The site on PorC, a subunit of bacterial pyruvate synthase, posed a problem of mixed chemistry: a binder had to meet an exposed strand backbone, aromatic and aliphatic side chains, and scattered charges all at once. The starting point was a 64-residue minibinder. All structures and binding effects described here were computed with a model, and none was measured.

Target: MEQVTEIRWHARGGQGAVTAAKMTAEVALSQDKYFQAFPEYGPERSGAPIVAFTRLSDQPIQVYSAIEHPNYVLVLDPTLLDVVDVTAGTGDGAVIIINSEESYDSIAGRPDMTGKKVYTVPATKIALETIKRAIPNTPLIGALAQVSGLFPLDGIVDEVRTSMSKKFSEEVVNANLEAVKRGYKEVSGE

Starting binder: EYVETEEEAELTQEAPKEDADYYLEEGLVLEVDGKRYRVRNALFEAVNKKIYRFRLKLRRVVPR

Folding the sequences together gives this model.
């Protein structure tokens, strides 16, 4: 029985957490899933931590409360690991996907990761090499798909192509598709 | 330019999904019936493939 999947995205302002949550919601919609998405903001100009949230389900969502116990946590900025408890509210077996070039062992060995399923993906590096911008949201969506199985890769590729082709050149669109595919292939962990 | 009061409100809006960037803009202030409100939360969901429903939690604001 599929239940509601709850996702929390951690970032600093300007790193695309809201955009990542929106892209995930749009992919869900293209796959006939139900979604809710909602940002929460902090002091944006100071580079303060921000969060965004996504709910997903195969059935209509009747819950409108805050997400307190996410199944998945995505960390767009690894410097947040020393500032915010990104595991807050998670249970054992919760999945934590972290944008980092650090080794899996270094990240998974942190005390706050005890009992969590930790994954890393060098999403900023991927974004710089593909899109030529240090915005990790697109590779992280690929990583999420690989780890969670919530969406097939080709479904994400199709939605990104469709939505971006309306605004951007074929070159920019193809770079973003490459970024998604690399995020999907390069995520590592347990 | 605005100071938040203790007055809260809620508003539900259905709009084209292309309008999501507007409703999700941090610091957005809306005018409803001559009163101004800062959007504190903007949950959105699909009504259909083209229309989103935005459930907004509002805090009334007044000029400084």
């Amino acid at each position: 029985m599929e239940q509601v999947t709850e996702i929390r995205w951690h970032a600093r302002g300007g790193q695309g957490a809201v955009t990542a949550a929106k892209m995930t919601a749009e992919v869900a919609l293209s796959q006939d899933k139900y979604f809710q998405a909602f940002p929460e903001y902090g002091p944006e100009r100071s580079g303060a931590p921000i969060v965004a949230f996504t709910r997903l389900s195969d059935q209509p969502i009747q819950v409108y409360s805050a997400i307190e116990h996410p199944n998945y946590v995505l960390v767009l900025d690894p410097t947040l690991l020393d500032v915010v408890d990104v595991t807050a509210g998670t249970g054992d077996g919760a999945v934590i996907i972290i944008n980092s070039e650090e080794s899996y062992d270094s990240i998974a060995g942190r005390p706050d990761m005890t009992g969590k399923k930790v994954y890393t993906v060098p999403a900023t590096k991927i974004a710089l090499e593909t899109i030529k911008r240090a915005i990790p949201n697109t590779p992280l969506i690929g990583a999420l798909a690989q780890v969670s199985g919530l969406f097939p890769l080709d479904g994400i590729v199709d939605e990104v192509r469709t939505s971006m082709s309306k605004k951007f050149s074929e070159e920019v669109v193809n770079a973003n598709l490459e970024a998604v595919k690399r995020g999907y292939k390069e995520v590592s962990g347990e | 330019e605005y100071v938040e009061t203790e007055e809260e409100a809620e508003l539900t809006q259905e709009a084209p999904k292309e309008d999501a960037d507007y409703y999700l803009e941090e610091g957005l202030v809306l005018e409803v019936d001559g009163k101004r409100y800062r959007v504190r939360n903007a949950l959105f969901e699909a009504v259909n493939k083209k229309i989103y429903r935005f459930r907004l939690k509002l805090r009334r604001v007044v000029p400084r």

Each variant was built on the incumbent, the best design up to that point, and compared with it. Swaps always refer to the binder.

A42V altered a residue in the binder's fourth strand that only grazed target A37, F38 and P39. With it applied, predicted binding was essentially maintained, and the incumbent stayed. Valine packed on target P39 and Y41, but binder K49 lost its salt bridge to target D32, perhaps offsetting the gain.

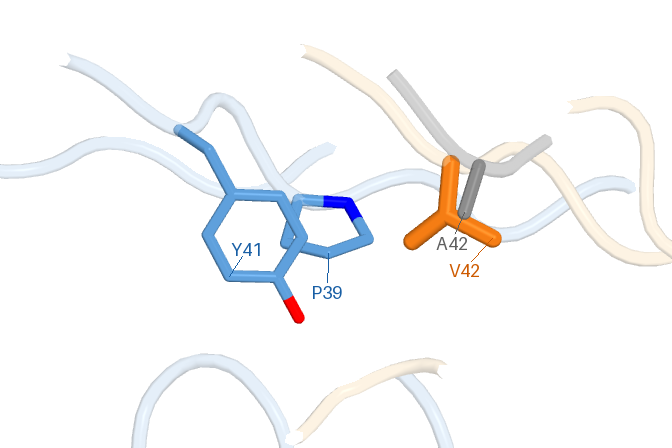
A42V beside target P39 and Y41, with the old side chain gray, the new one orange and target residues blue. Throughout, dashed lines are the polar contacts of just the one model drawn; the text goes by what most predictions agree on, which may be fewer bonds.

Consider F44Y, in the same strand, where phenylalanine lay against target K22, F35 and A37 and shared a backbone hydrogen bond with A37. It improved predicted binding and was carried forward. Tyrosine kept the F35 and A37 contacts but left K22, and binder E45 lost its hydrogen bond to target Y64. These contacts did not explain the gain.

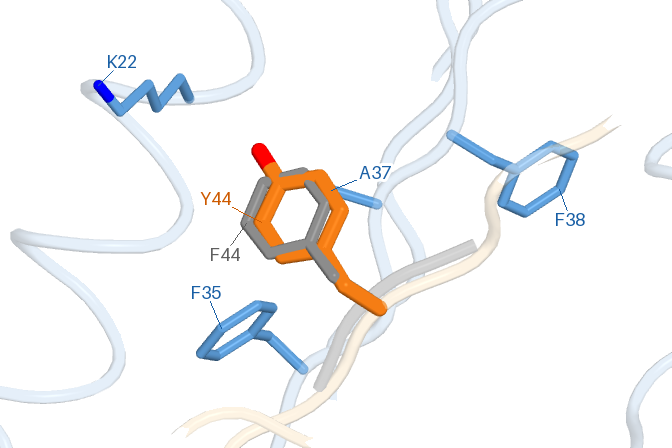
F44Y with target K22, F35, A37 and F38.

V39L lengthened a fourth-strand residue that had no steady contact with the target. In predicted binding, the advantage went to the incumbent. Leucine reached target Y41 and binder E45 regained target Y64, but binder L24 came off target P39, and binder K49 lost target L29 and D32. The extra bulk may have shifted how the binder sat.

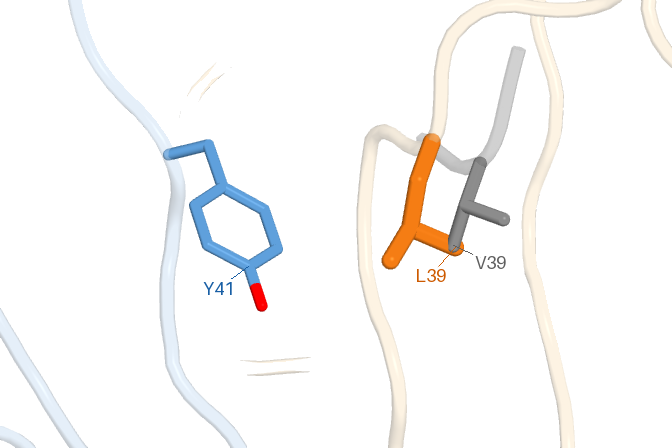
V39L with target Y41.

A20V enlarged a residue in the binder's first helix that just brushed target K22. Provided it was present, the modelled hold on the target tightened, and this variant became the incumbent. Valine packed on K22, probably exploiting the hydrocarbon stem that lysine offers beneath its charge.

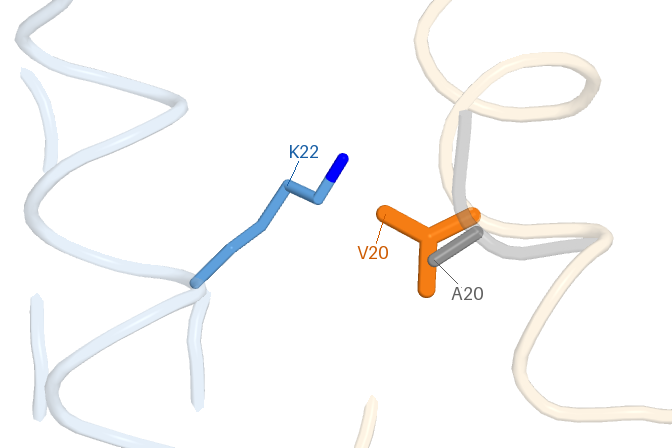
A20V with target K22.

R55N shortened a fifth-strand arginine that both packed on target Y64 and hydrogen-bonded to it. The variant's predicted affinity was similar to the incumbent's, and it was set aside. Asparagine kept only the packing, while binder E45 took up a hydrogen bond to Y64 and binder Y23 made a backbone bond to target Y41, plausibly compensating.

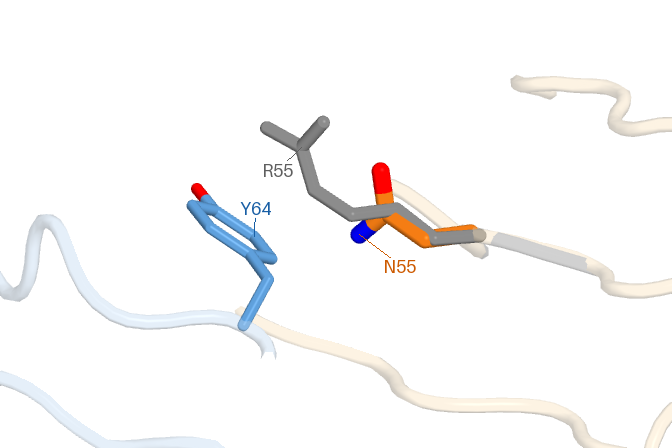
R55N with target Y64.

L24F+E45S+Y52F changed three regions. In the binder's helix, L24 had rested on target P39; in its strands, E45 had skimmed target F35, Q36 and Y64, and Y52 had packed on target F35 and hydrogen-bonded to target E26. Once these swaps were introduced, the computed interaction weakened sharply. F24 spread over target V18, K22, F38 and P39, and F52 lay on target L29 and F35, but the bond to E26 vanished, as did that from binder R55 to Y64. Added nonpolar contact apparently failed to repay the polar losses, though no single swap could be blamed.

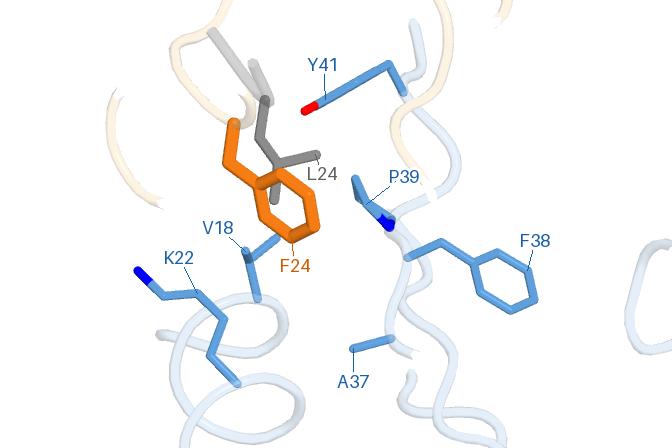
L24F with target V18, K22, A37, F38, P39 and Y41.

E25A removed a charge from a binder loop position with no lasting target contact. With it applied, predicted binding was about unchanged, and the swap was not kept. Alanine found no partner either, suggesting that this side chain lay outside the interface.

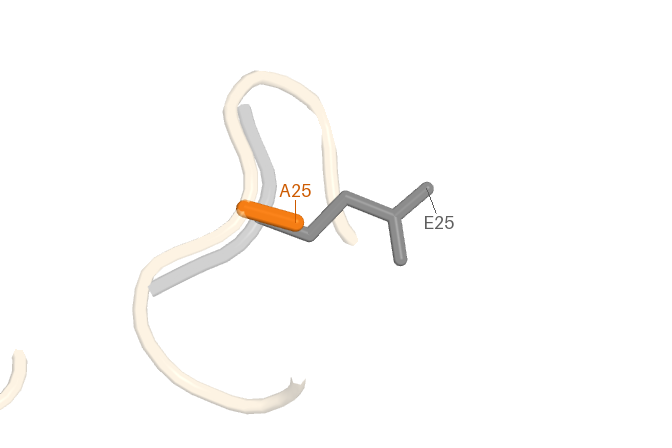
E25A, with no target residue near enough to be drawn.

Consider L43E+E45Y+K49F. Binder L43 had packed on target Q36, F38 and Y64, E45 had made only glancing contacts, and K49, in a loop, had hydrogen-bonded to the backbone of target L29. The combination greatly worsened predicted binding. The model could not place the binder reliably, so new contacts were unknown. Putting a carboxylate against aromatic rings may have been costly, but that swap was not isolated.

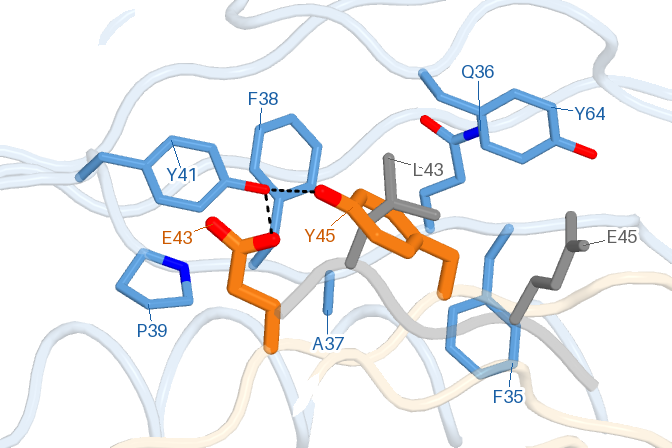
L43E and E45Y with target F35, Q36, A37, F38, P39, Y41 and Y64.

E45A trimmed the glutamate that lightly touched target F35, Q36 and Y64. The predicted advantage lay with the incumbent. Alanine still brushed F35 and Q36 but fell short of Y64. Reach toward that tyrosine may have mattered, although so faint a contact was a thin explanation.

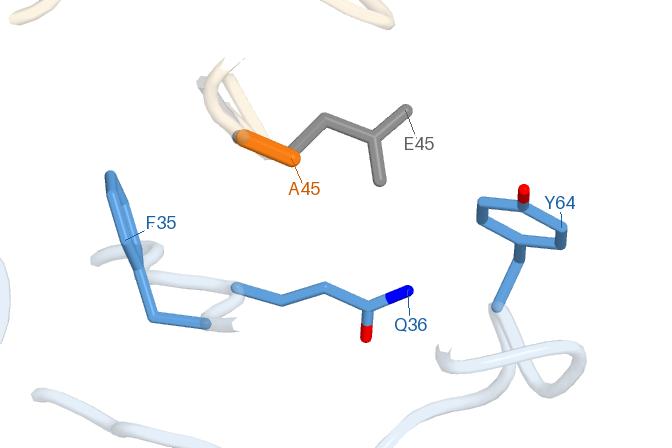
E45A with target F35, Q36 and Y64.

A46F put a ring in the fourth strand where a methyl group had nestled against target L29 and F35. With the ring present, the modelled hold loosened drastically. No trustworthy bound arrangement emerged, and the likeliest reason was lack of room.

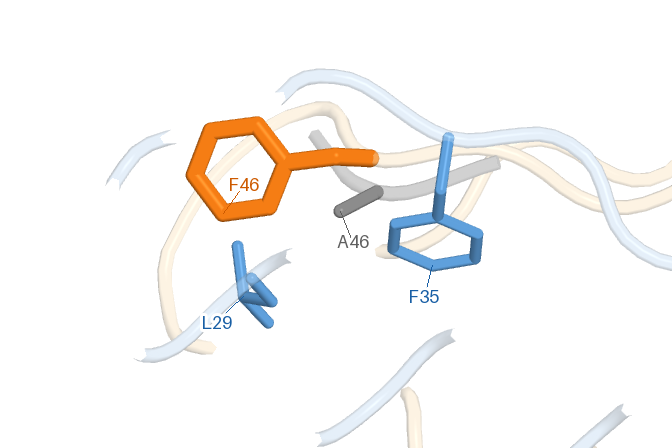
A46F with target L29 and F35.

A46H tried a smaller, more polar ring in place of that alanine, again facing target L29 and F35. Predicted affinity was far lower than the incumbent's. Histidine packed on both and reached target Y34. Since rings of differing polarity both fared badly, size was probably the obstacle.

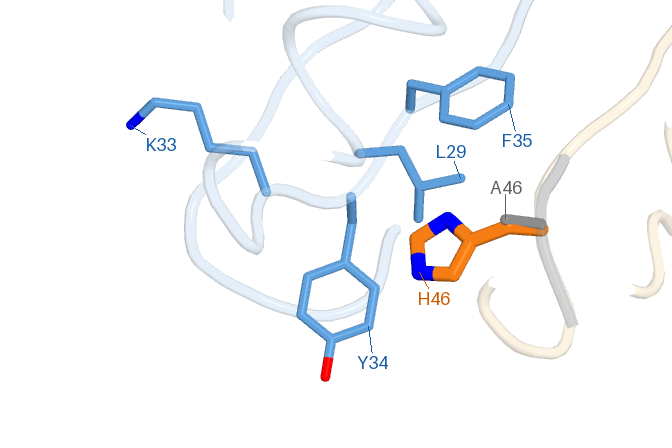
A46H with target L29, K33, Y34 and F35.

N41T replaced a fourth-strand asparagine at the fringe of target F38, P39 and Y41. Once it was introduced, the computed interaction persisted almost unaltered, and the incumbent remained. Threonine made no steady contact, so the asparagine had presumably contributed little.

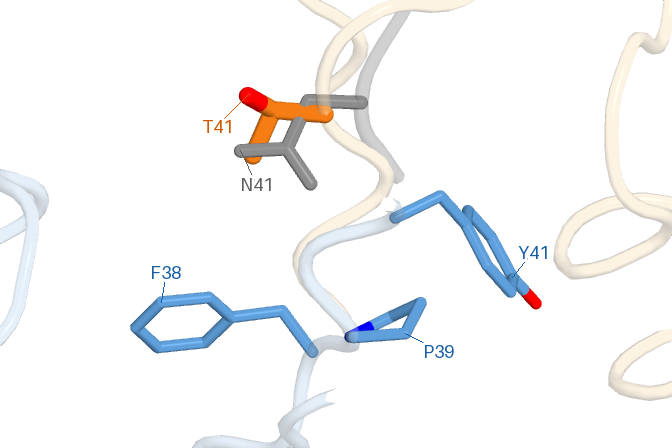
N41T with target F38, P39 and Y41.

N41S+A42P+R55N combined swaps at two residues that hovered near target F38 and P39 with one at the arginine bonded to target Y64. With these applied, predicted binding was enhanced, and all three were carried forward. S41 hydrogen-bonded to the backbone of target P39, P42 packed on target P39 and Y41, and N55 rested on Y64. Binder R40 gained backbone bonding with target Y41 and binder E26 packed on that tyrosine, although V20 left target K22. Proline restricts backbone motion and may have set the strand for these bonds. R55N alone had been neutral, which pointed toward the other swaps without separating them.

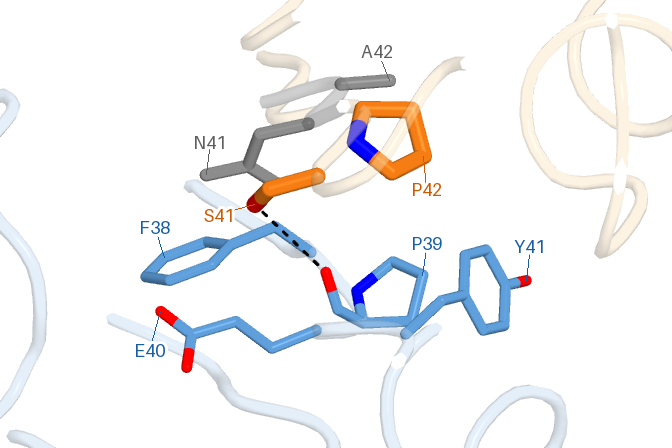
A42P and N41S with target F38, P39, E40 and Y41.

Consider K49R, at a loop lysine that by now had no stable partner on the target. It left predicted binding about where it was and was not adopted. Arginine bonded to the backbone of target L29 and formed a salt bridge with target D32. Such peripheral pairs often yield little, possibly because water competes for them.

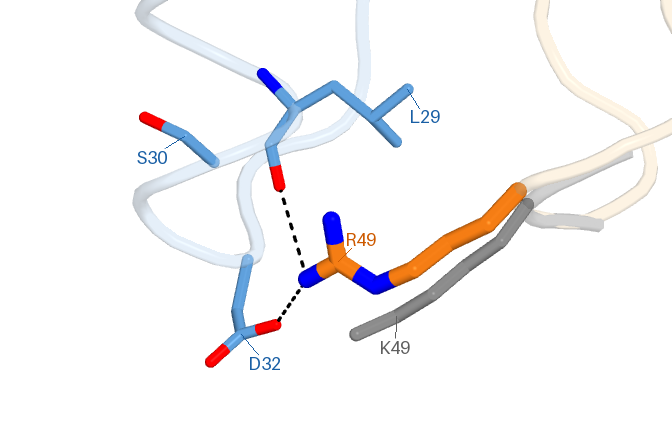
K49R with target L29, S30 and D32.

L43Y made an aromatic of the leucine seated on target Q36, F38 and Y64. Predicted binding favored the incumbent by a wide margin. Tyrosine kept those partners and hydrogen-bonded to Q36, and binder D21 gained a salt bridge with target K167. However, binder R40 and S41 lost their bonds to the target backbone, suggesting that the ring had levered the strand away.

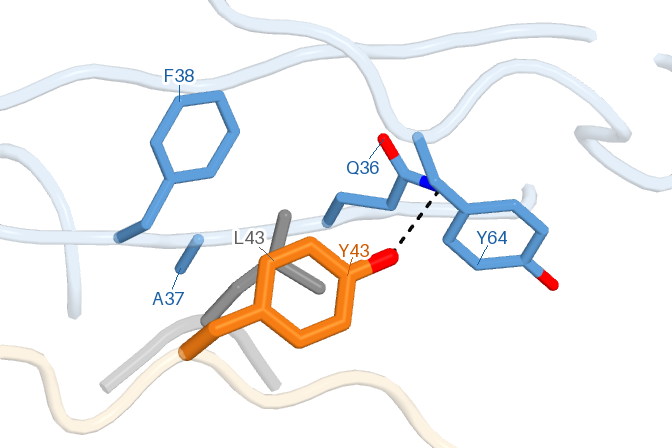
L43Y with target Q36, A37, F38 and Y64.

L43R placed a long, charged side chain in the same seat among target Q36, F38 and Y64. With it present, the modelled hold loosened greatly. Arginine packed on F38 and Y64 and bonded to the Y64 backbone, but it came close to the like charge of target R55 and binder N55 lost its packing on Y64. Every replacement tried here was more polar than leucine, so a compact hydrocarbon probably suited the site best.

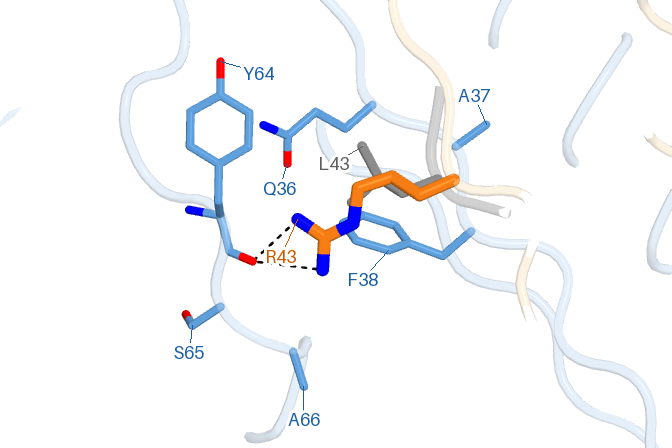
L43R with target Q36, A37, F38, Y64, S65 and A66.

E45S shortened the glutamate, which in this incumbent packed on target Y64 and hydrogen-bonded to it. The variant's predicted affinity was lower. Serine merely grazed target F35 and Q36, binder S41 lost its bond to target P39, and binder K17 approached the like-charged target K166. As with alanine, a short side chain seemed unable to reach Y64.

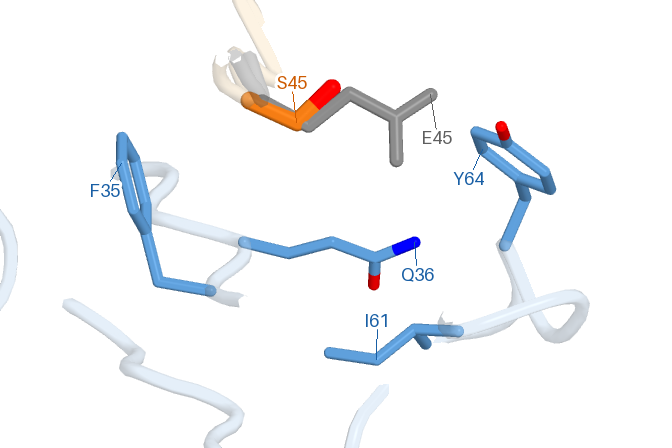
E45S with target F35, Q36, I61 and Y64.

The best design overall carried A20V+N41S+A42P+F44Y+R55N. It was predicted to bind far better than the start, with a confidently modelled interface.

Final binder: EYVETEEEAELTQEAPKEDVDYYLEEGLVLEVDGKRYRVRSPLYEAVNKKIYRFNLKLRRVVPR

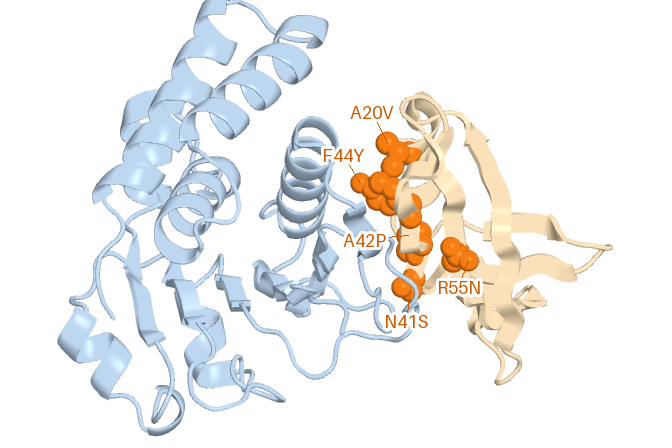
The final complex, with the target pale blue, the binder pale orange and side chains that differ from the start as orange spheres.

The predictions favored a binder whose fourth strand, from position 40 to 46, followed the target from Y41 back to F35. Binder R40, S41 and Y44 supplied hydrogen bonds to the target backbone, while P42 covered target P39 and Y41. The preferred side chains were a compact hydrophobe at 43 against target F38 and Y64, tyrosine over phenylalanine at 44, a glutamate long enough to reach Y64 at 45, and a small alanine at 46 against target L29 and F35. In the helix, valine was favored over alanine at 20, D21 paired with target K22, and L24 covered target V18 and P39. The predictions argued against rings at 46, bulk or charge at 43, short side chains at 45 and leucine at 39, and they gave no reward for an added contact that came at the cost of the strand's backbone bonds.